Client: What surface of the target does the binder cover?

Consultant: The target is an archaeal gelsolin-like domain-containing protein, and our 68-residue minibinder lies across one of its helices and the neighbouring strands. All structures and outcomes here are computed predictions, and none is measured.

Client: The target sequence is: MDKFSKEVNNLQGIILRNGQKVTVEEKNANELFSEGQCAVFVDNTKKEIFLWKGKKSHARDRFSAAHLAENLDKREFGGAGRIIQDAKRIKKTIASSEIEDIPQGILRSSGI

The starting binder is: DDDFDLDDFDDPFAREIRDMAIEYHKAELPGEALISVVELMLDDFSPRQRRVGRRMFRSFLRRLRAAA

Does p.Asp43Phe give stronger binding than this starting design?

Consultant: No, predicted binding about matches it. In the binder's second helix, Phe43 rests against target Gln85 just as aspartate does, while binder Met41 loses backbone hydrogen bonds to target Lys53 and Arg62. The ring brings no net gain, so the starting design remains the current lead.

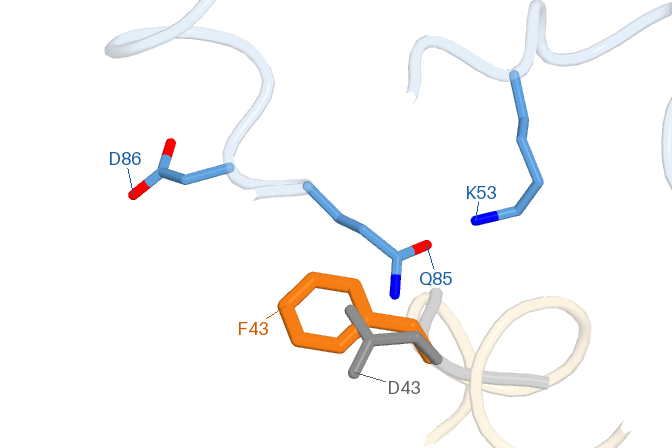
The p.Asp43Phe site near target Lys53, Gln85 and Asp86, with the old side chain gray, the new one orange and target residues blue. The close-ups each come from a single predicted structure, whose polar contacts are dashed; some don't hold up in repeat predictions, and the text doesn't count them.

Client: In which direction does p.Met20Leu + p.Asp43Tyr push binding?

Consultant: Upward, in the prediction. In the binder's first helix, Leu20 meets target Ala59, whereas methionine lies against Arg62. Tyr43 keeps the contact with target Gln85, and the same two Met41 hydrogen bonds disappear. This mutant cannot tell us which mutation helps, and both go into the current lead.

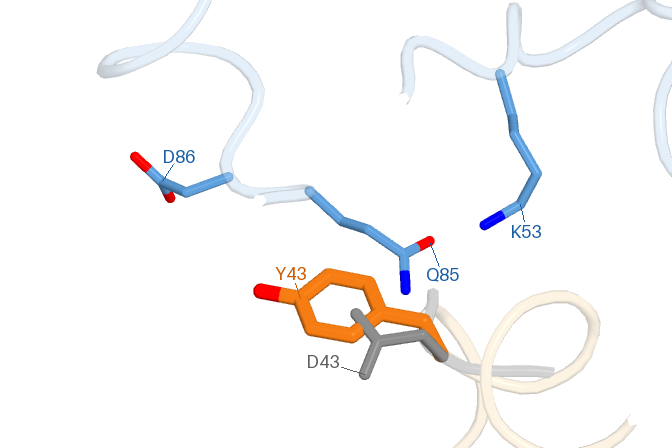
The p.Asp43Tyr site beside target Lys53, Gln85 and Asp86.

Client: Would you expect p.Leu40Thr to destabilise the complex?

Consultant: Yes, it is likely destabilised. Leu40, in the binder's second helix, nestles against target Leu51, Ala66 and Ile83. Of these, threonine keeps only Ala66, though it adds hydrogen bonds to Glu70 and Gln85. Polar contacts apparently fail to repay the lost hydrophobic packing.

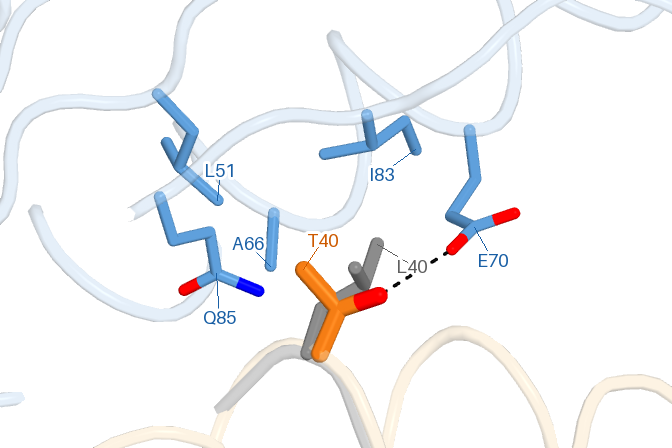
The p.Leu40Thr site among target Leu51, Ala66, Glu70, Ile83 and Gln85.

Client: Will p.Met41Trp let the binder engage the target more strongly?

Consultant: No, less strongly, as modelled. Binder Met41 lies against target Phe63. Tryptophan leans on Arg62 instead and makes a backbone hydrogen bond to Lys53. Its double ring may be too bulky to fit beside Phe63.

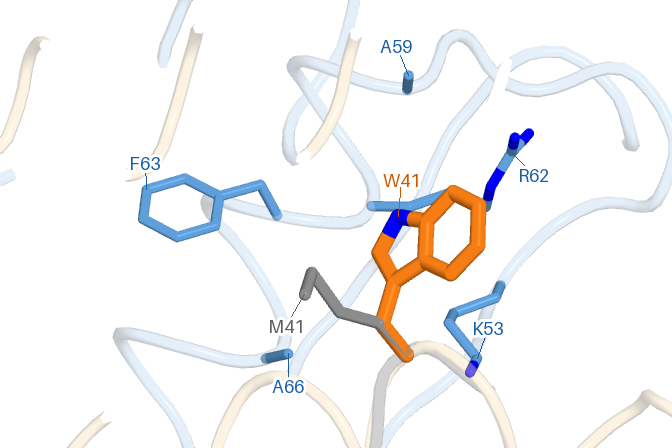
The p.Met41Trp site with target Lys53, Arg62, Phe63 and Ala66.

Client: Can the p.Leu29Thr mutant out-bind the current lead?

Consultant: No, it is predicted to fall far short. Leu29, in the loop between the binder's first two helices, covers target Phe63 and His67. With threonine, no reliable binding arrangement emerges. The smaller, polar side chain may shield those rings poorly or unsettle the loop.

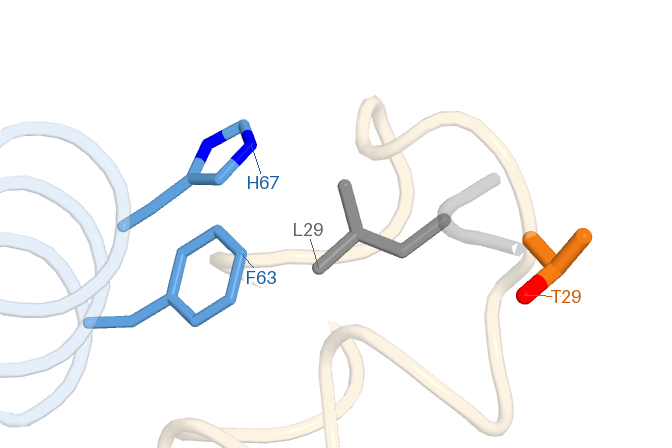
The p.Leu29Thr mutant laid onto the earlier design's pose, near target Phe63 and His67.

Client: Would swapping the current lead for p.Glu16Asp + p.Tyr43Ser improve our hit?

Consultant: No, it is a predicted setback. Glu16, in the binder's first helix, forms a salt bridge with target Arg62, which the shorter aspartate scarcely reaches. Ser43 trades packing against target Gln85 for hydrogen bonds to it and Lys53. Either change could be responsible.

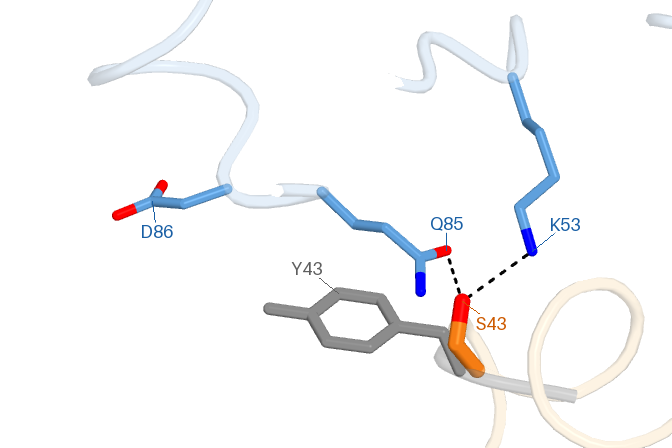
The p.Tyr43Ser site beside target Lys53, Gln85 and Asp86.

Client: Does p.Met41Tyr + p.Tyr43Leu bring about stronger binding?

Consultant: No, predicted binding weakens sharply. In the current lead these positions contact target Phe63 and Gln85 respectively, but the mutant has no dependable placement. A ring at binder position 41 may again be awkward, although Leu43 could also be the cause.

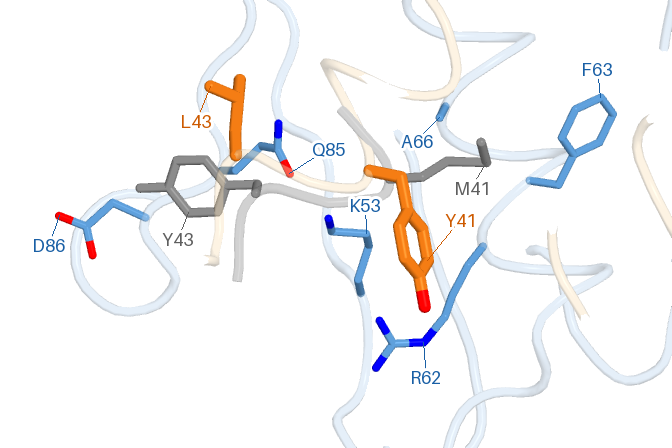
The p.Met41Tyr + p.Tyr43Leu sites with target Lys53, Arg62, Phe63 and Gln85.

Client: Which way does p.Glu23Tyr move binding?

Consultant: Steeply downward, by prediction. Glu23, in the binder's first helix, lies along target Arg60 and Phe63, and with tyrosine the binder's position becomes uncertain. A flexible, acidic side chain plausibly suits the arginine's surroundings better than a rigid ring.

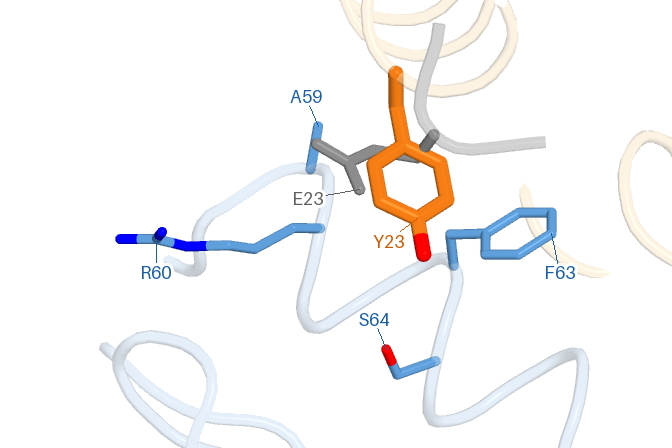
The p.Glu23Tyr site near target Ala59, Arg60, Phe63 and Ser64.

Client: Would you expect p.Ala27Glu + p.Ser36Leu to destabilise the complex?

Consultant: Yes, it probably loses stability. Binder position 27, in the first helix, still touches target Phe63 but now puts a charge by that nonpolar ring. In the second helix, Leu36 rests against target Glu70 without serine's hydrogen bond. Their effects cannot be separated here.

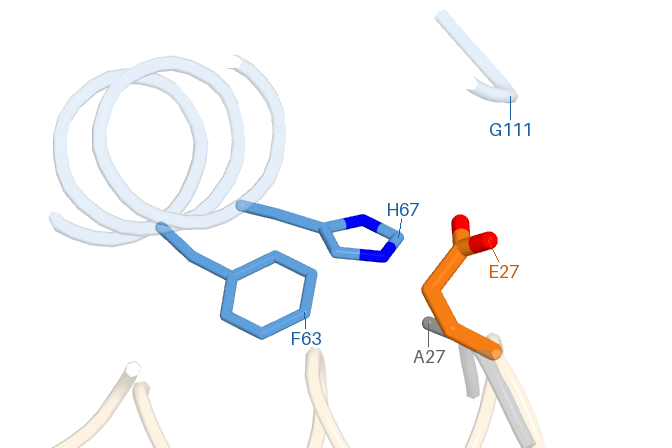
The p.Ala27Glu site near target Phe63, His67 and Gly111.

Client: Will p.Met41Leu let the binder engage more strongly?

Consultant: Yes, stronger engagement is predicted. Methionine contacts only target Phe63, whereas leucine also reaches Arg62 and Ala66. A compact, branched hydrophobic side chain seems to fit this face of the target helix better than methionine or the rings tried. This mutant becomes the current lead.

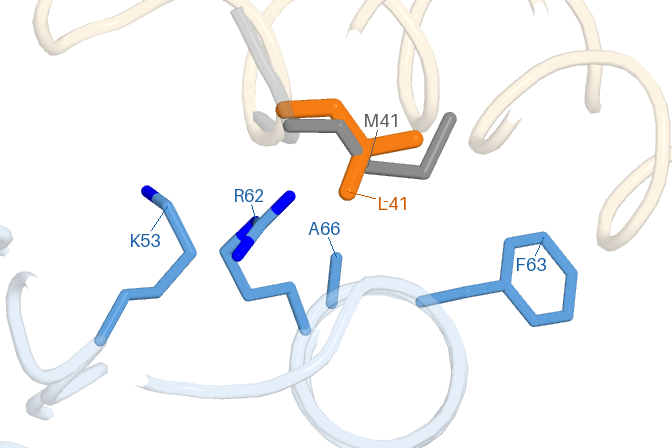
The p.Met41Leu site with target Lys53, Arg62, Phe63 and Ala66.

Client: Can p.Leu34Asp out-bind the current lead?

Consultant: Yes, it is predicted to. Leu34, in the binder's loop, has no lasting contact with the target, while aspartate forms a salt bridge with target Lys74. That may outweigh sitting near the like-charged Glu70 and losing two contacts, binder Leu29 with target Phe63 and binder Ser36's hydrogen bond to Glu70. Asp34 joins the current lead.

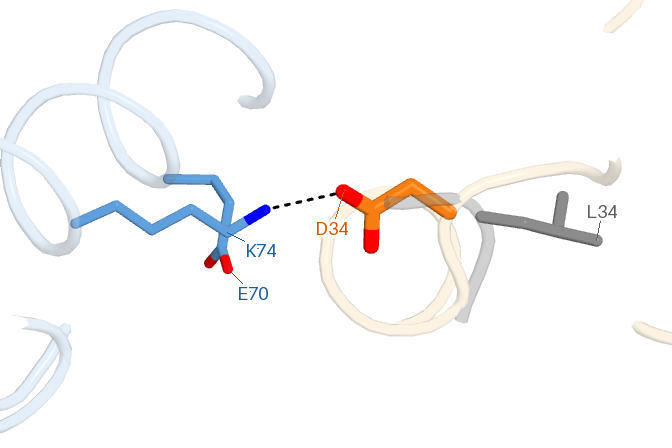
The p.Leu34Asp site beside target Glu70 and Lys74.

Client: Would switching to p.Tyr43Val improve our hit?

Consultant: No, it is a large predicted setback. Valine still touches target Gln85, but binder Asp44 loses its salt bridge to target Arg62. Valine branches close to the backbone and suits helices poorly, so it may disturb this helix end. The contacts alone hardly explain so large a drop.

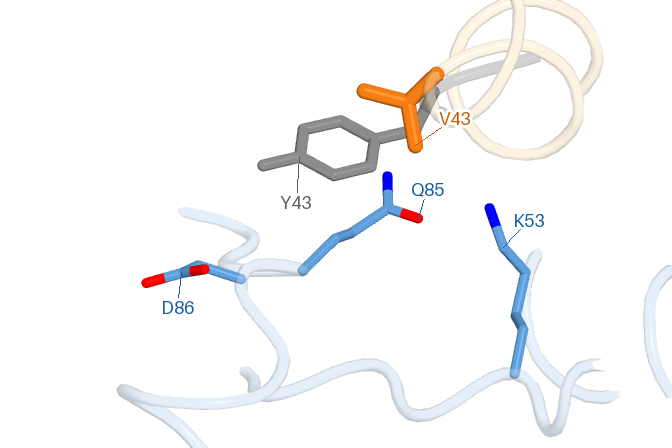
The p.Tyr43Val site beside target Lys53, Gln85 and Asp86.

Client: Does p.Tyr24Gly strengthen binding?

Consultant: No, computed binding weakens. Tyr24, in the binder's first helix, presses on target Phe63, which glycine only grazes. The salt bridge from binder Asp34 to target Lys74 also goes. Removing the ring probably leaves Phe63 less well covered, even though binder Leu29 touches it again.

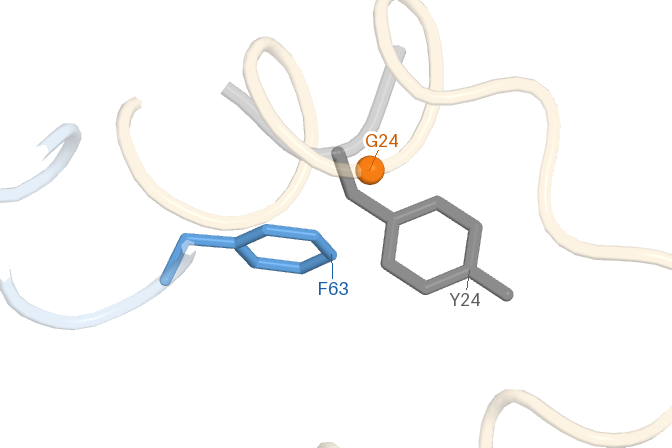
The p.Tyr24Gly site against target Phe63.

Client: In which direction does p.Glu23Tyr + p.Tyr43Ser push binding?

Consultant: Far downward, in the prediction. Tyr23 keeps target Arg60 and Phe63 but loses Ala59, and Ser43 hydrogen-bonds to target Gln85 instead of packing there. Binder Leu20, Ala27 and Leu29 each lose a contact, despite gains elsewhere. The result fits Tyr23's poor showing alone, though Ser43 may contribute.

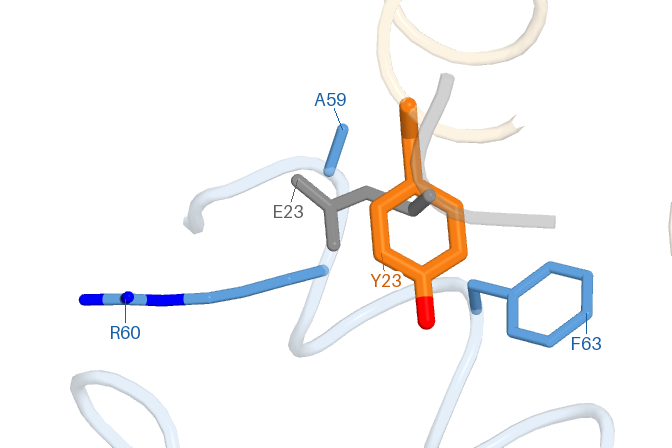
The p.Glu23Tyr site near target Ala59, Arg60 and Phe63.

Client: Would you expect p.Leu20Met to destabilise the complex?

Consultant: Yes, that is the likely result. Restoring methionine leaves only a glancing contact with target Ala59, where leucine sits snugly. This isolates one half of the earlier pairing with Tyr43 and suggests that Leu20 helps in its own right.

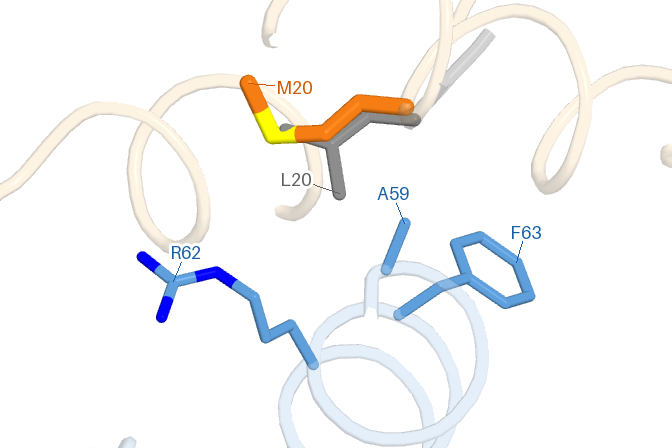
The p.Leu20Met site near target Ala59, Arg62 and Phe63.

Client: Will p.Asp34Phe + p.Leu40Gln let the binder engage more strongly?

Consultant: No, far less strongly, as modelled. Phe34 gives up the salt bridge to target Lys74 and finds no stable partner. Gln40 retains backbone hydrogen bonds to target Lys53 and Gln85 and still touches Ile83, but loses Leu51 and Ala66. Both losses could matter.

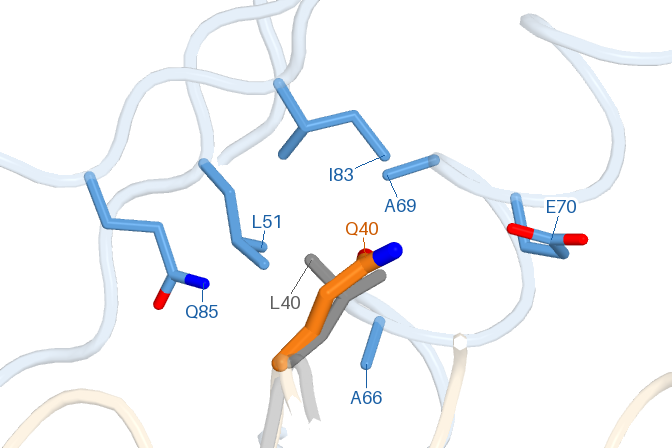
The p.Leu40Gln site among target Leu51, Ala66, Glu70, Ile83 and Gln85.

Client: Can p.Val37Leu out-bind the current lead?

Consultant: Yes, the prediction says it can. Val37, in the binder's second helix, touches target Phe63 and Glu70. The longer leucine spans Phe63, Ala66 and His67 and makes a backbone hydrogen bond with Glu70. This wider coverage seems to offset lost contacts, including binder Leu40 with target Leu51 and binder Leu41 with target Arg62. The mutant becomes the current lead.

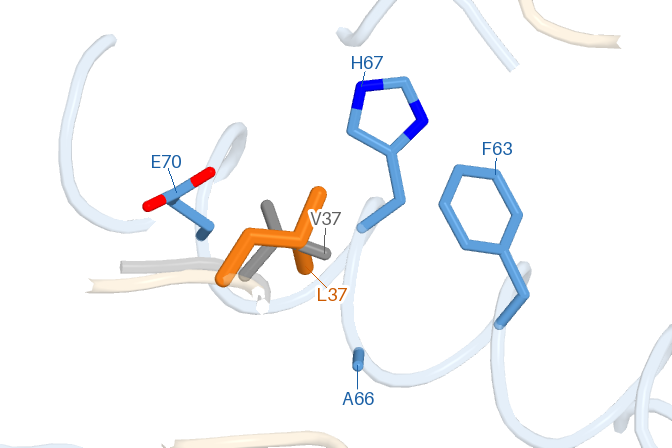
The p.Val37Leu site with target Phe63, Ala66, His67 and Glu70.

Client: Would swapping in p.Tyr24His improve our hit?

Consultant: No, a large setback is predicted. Histidine touches target Phe63 just as tyrosine does, so the contacts do not explain the loss. Its smaller, more polar ring may be a poorer partner.

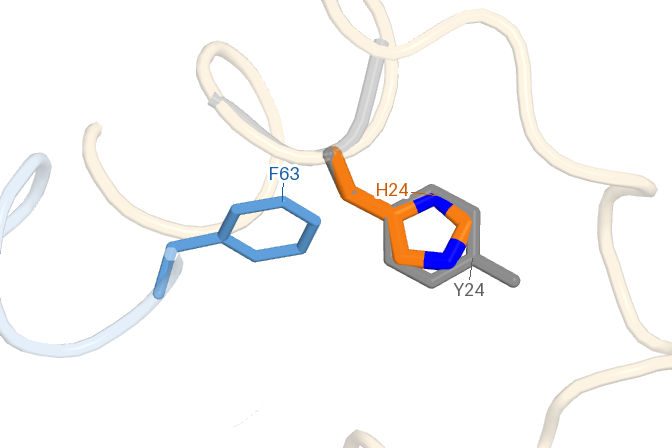
The p.Tyr24His site against target Phe63.

Client: Which design comes out best overall?

Consultant: The one carrying p.Met20Leu + p.Leu34Asp + p.Val37Leu + p.Met41Leu + p.Asp43Tyr. It is predicted to bind far better than the starting design, with a confidently modelled interface.

Its sequence is: DDDFDLDDFDDPFAREIRDLAIEYHKAELPGEADISLVELLLYDFSPRQRRVGRRMFRSFLRRLRAAA

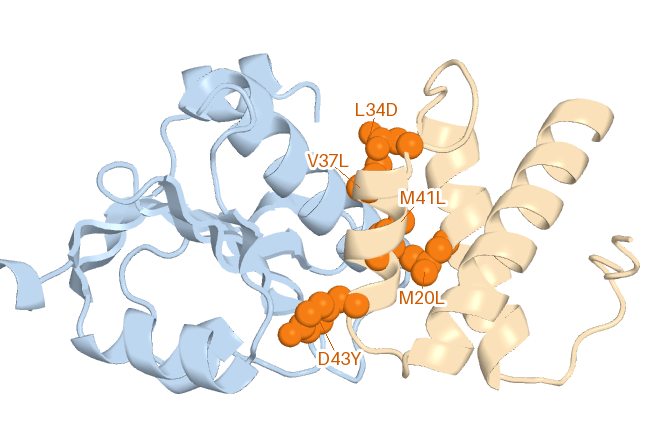
The whole final complex, with the target pale blue, the binder pale orange and side chains that differ from the start as orange spheres.

Client: So what does this target want from a binder?

Consultant: The predictions favor a close hydrophobic fit around target Phe63 and Ala66. Binder Tyr24, Ala27, Leu37 and Leu41 surround Phe63, Leu40 bridges Ala66 and Ile83, and Leu20 covers Ala59. Around that core they favor acidic side chains near the target's basic ones: binder Glu16 and Asp44 at Arg62, Asp44 also at Lys53, Asp34 at Lys74, and Glu23 along Arg60. They also favor keeping binder Tyr43 against target Gln85, though its own benefit is not isolated, and Leu29 in the loop, despite its lack of steady target contact in this design.

On the binder, they argue against tyrosine at 23, glycine or histidine at 24, threonine at 29, polar replacements at 40, bulky rings at 41 and valine at 43.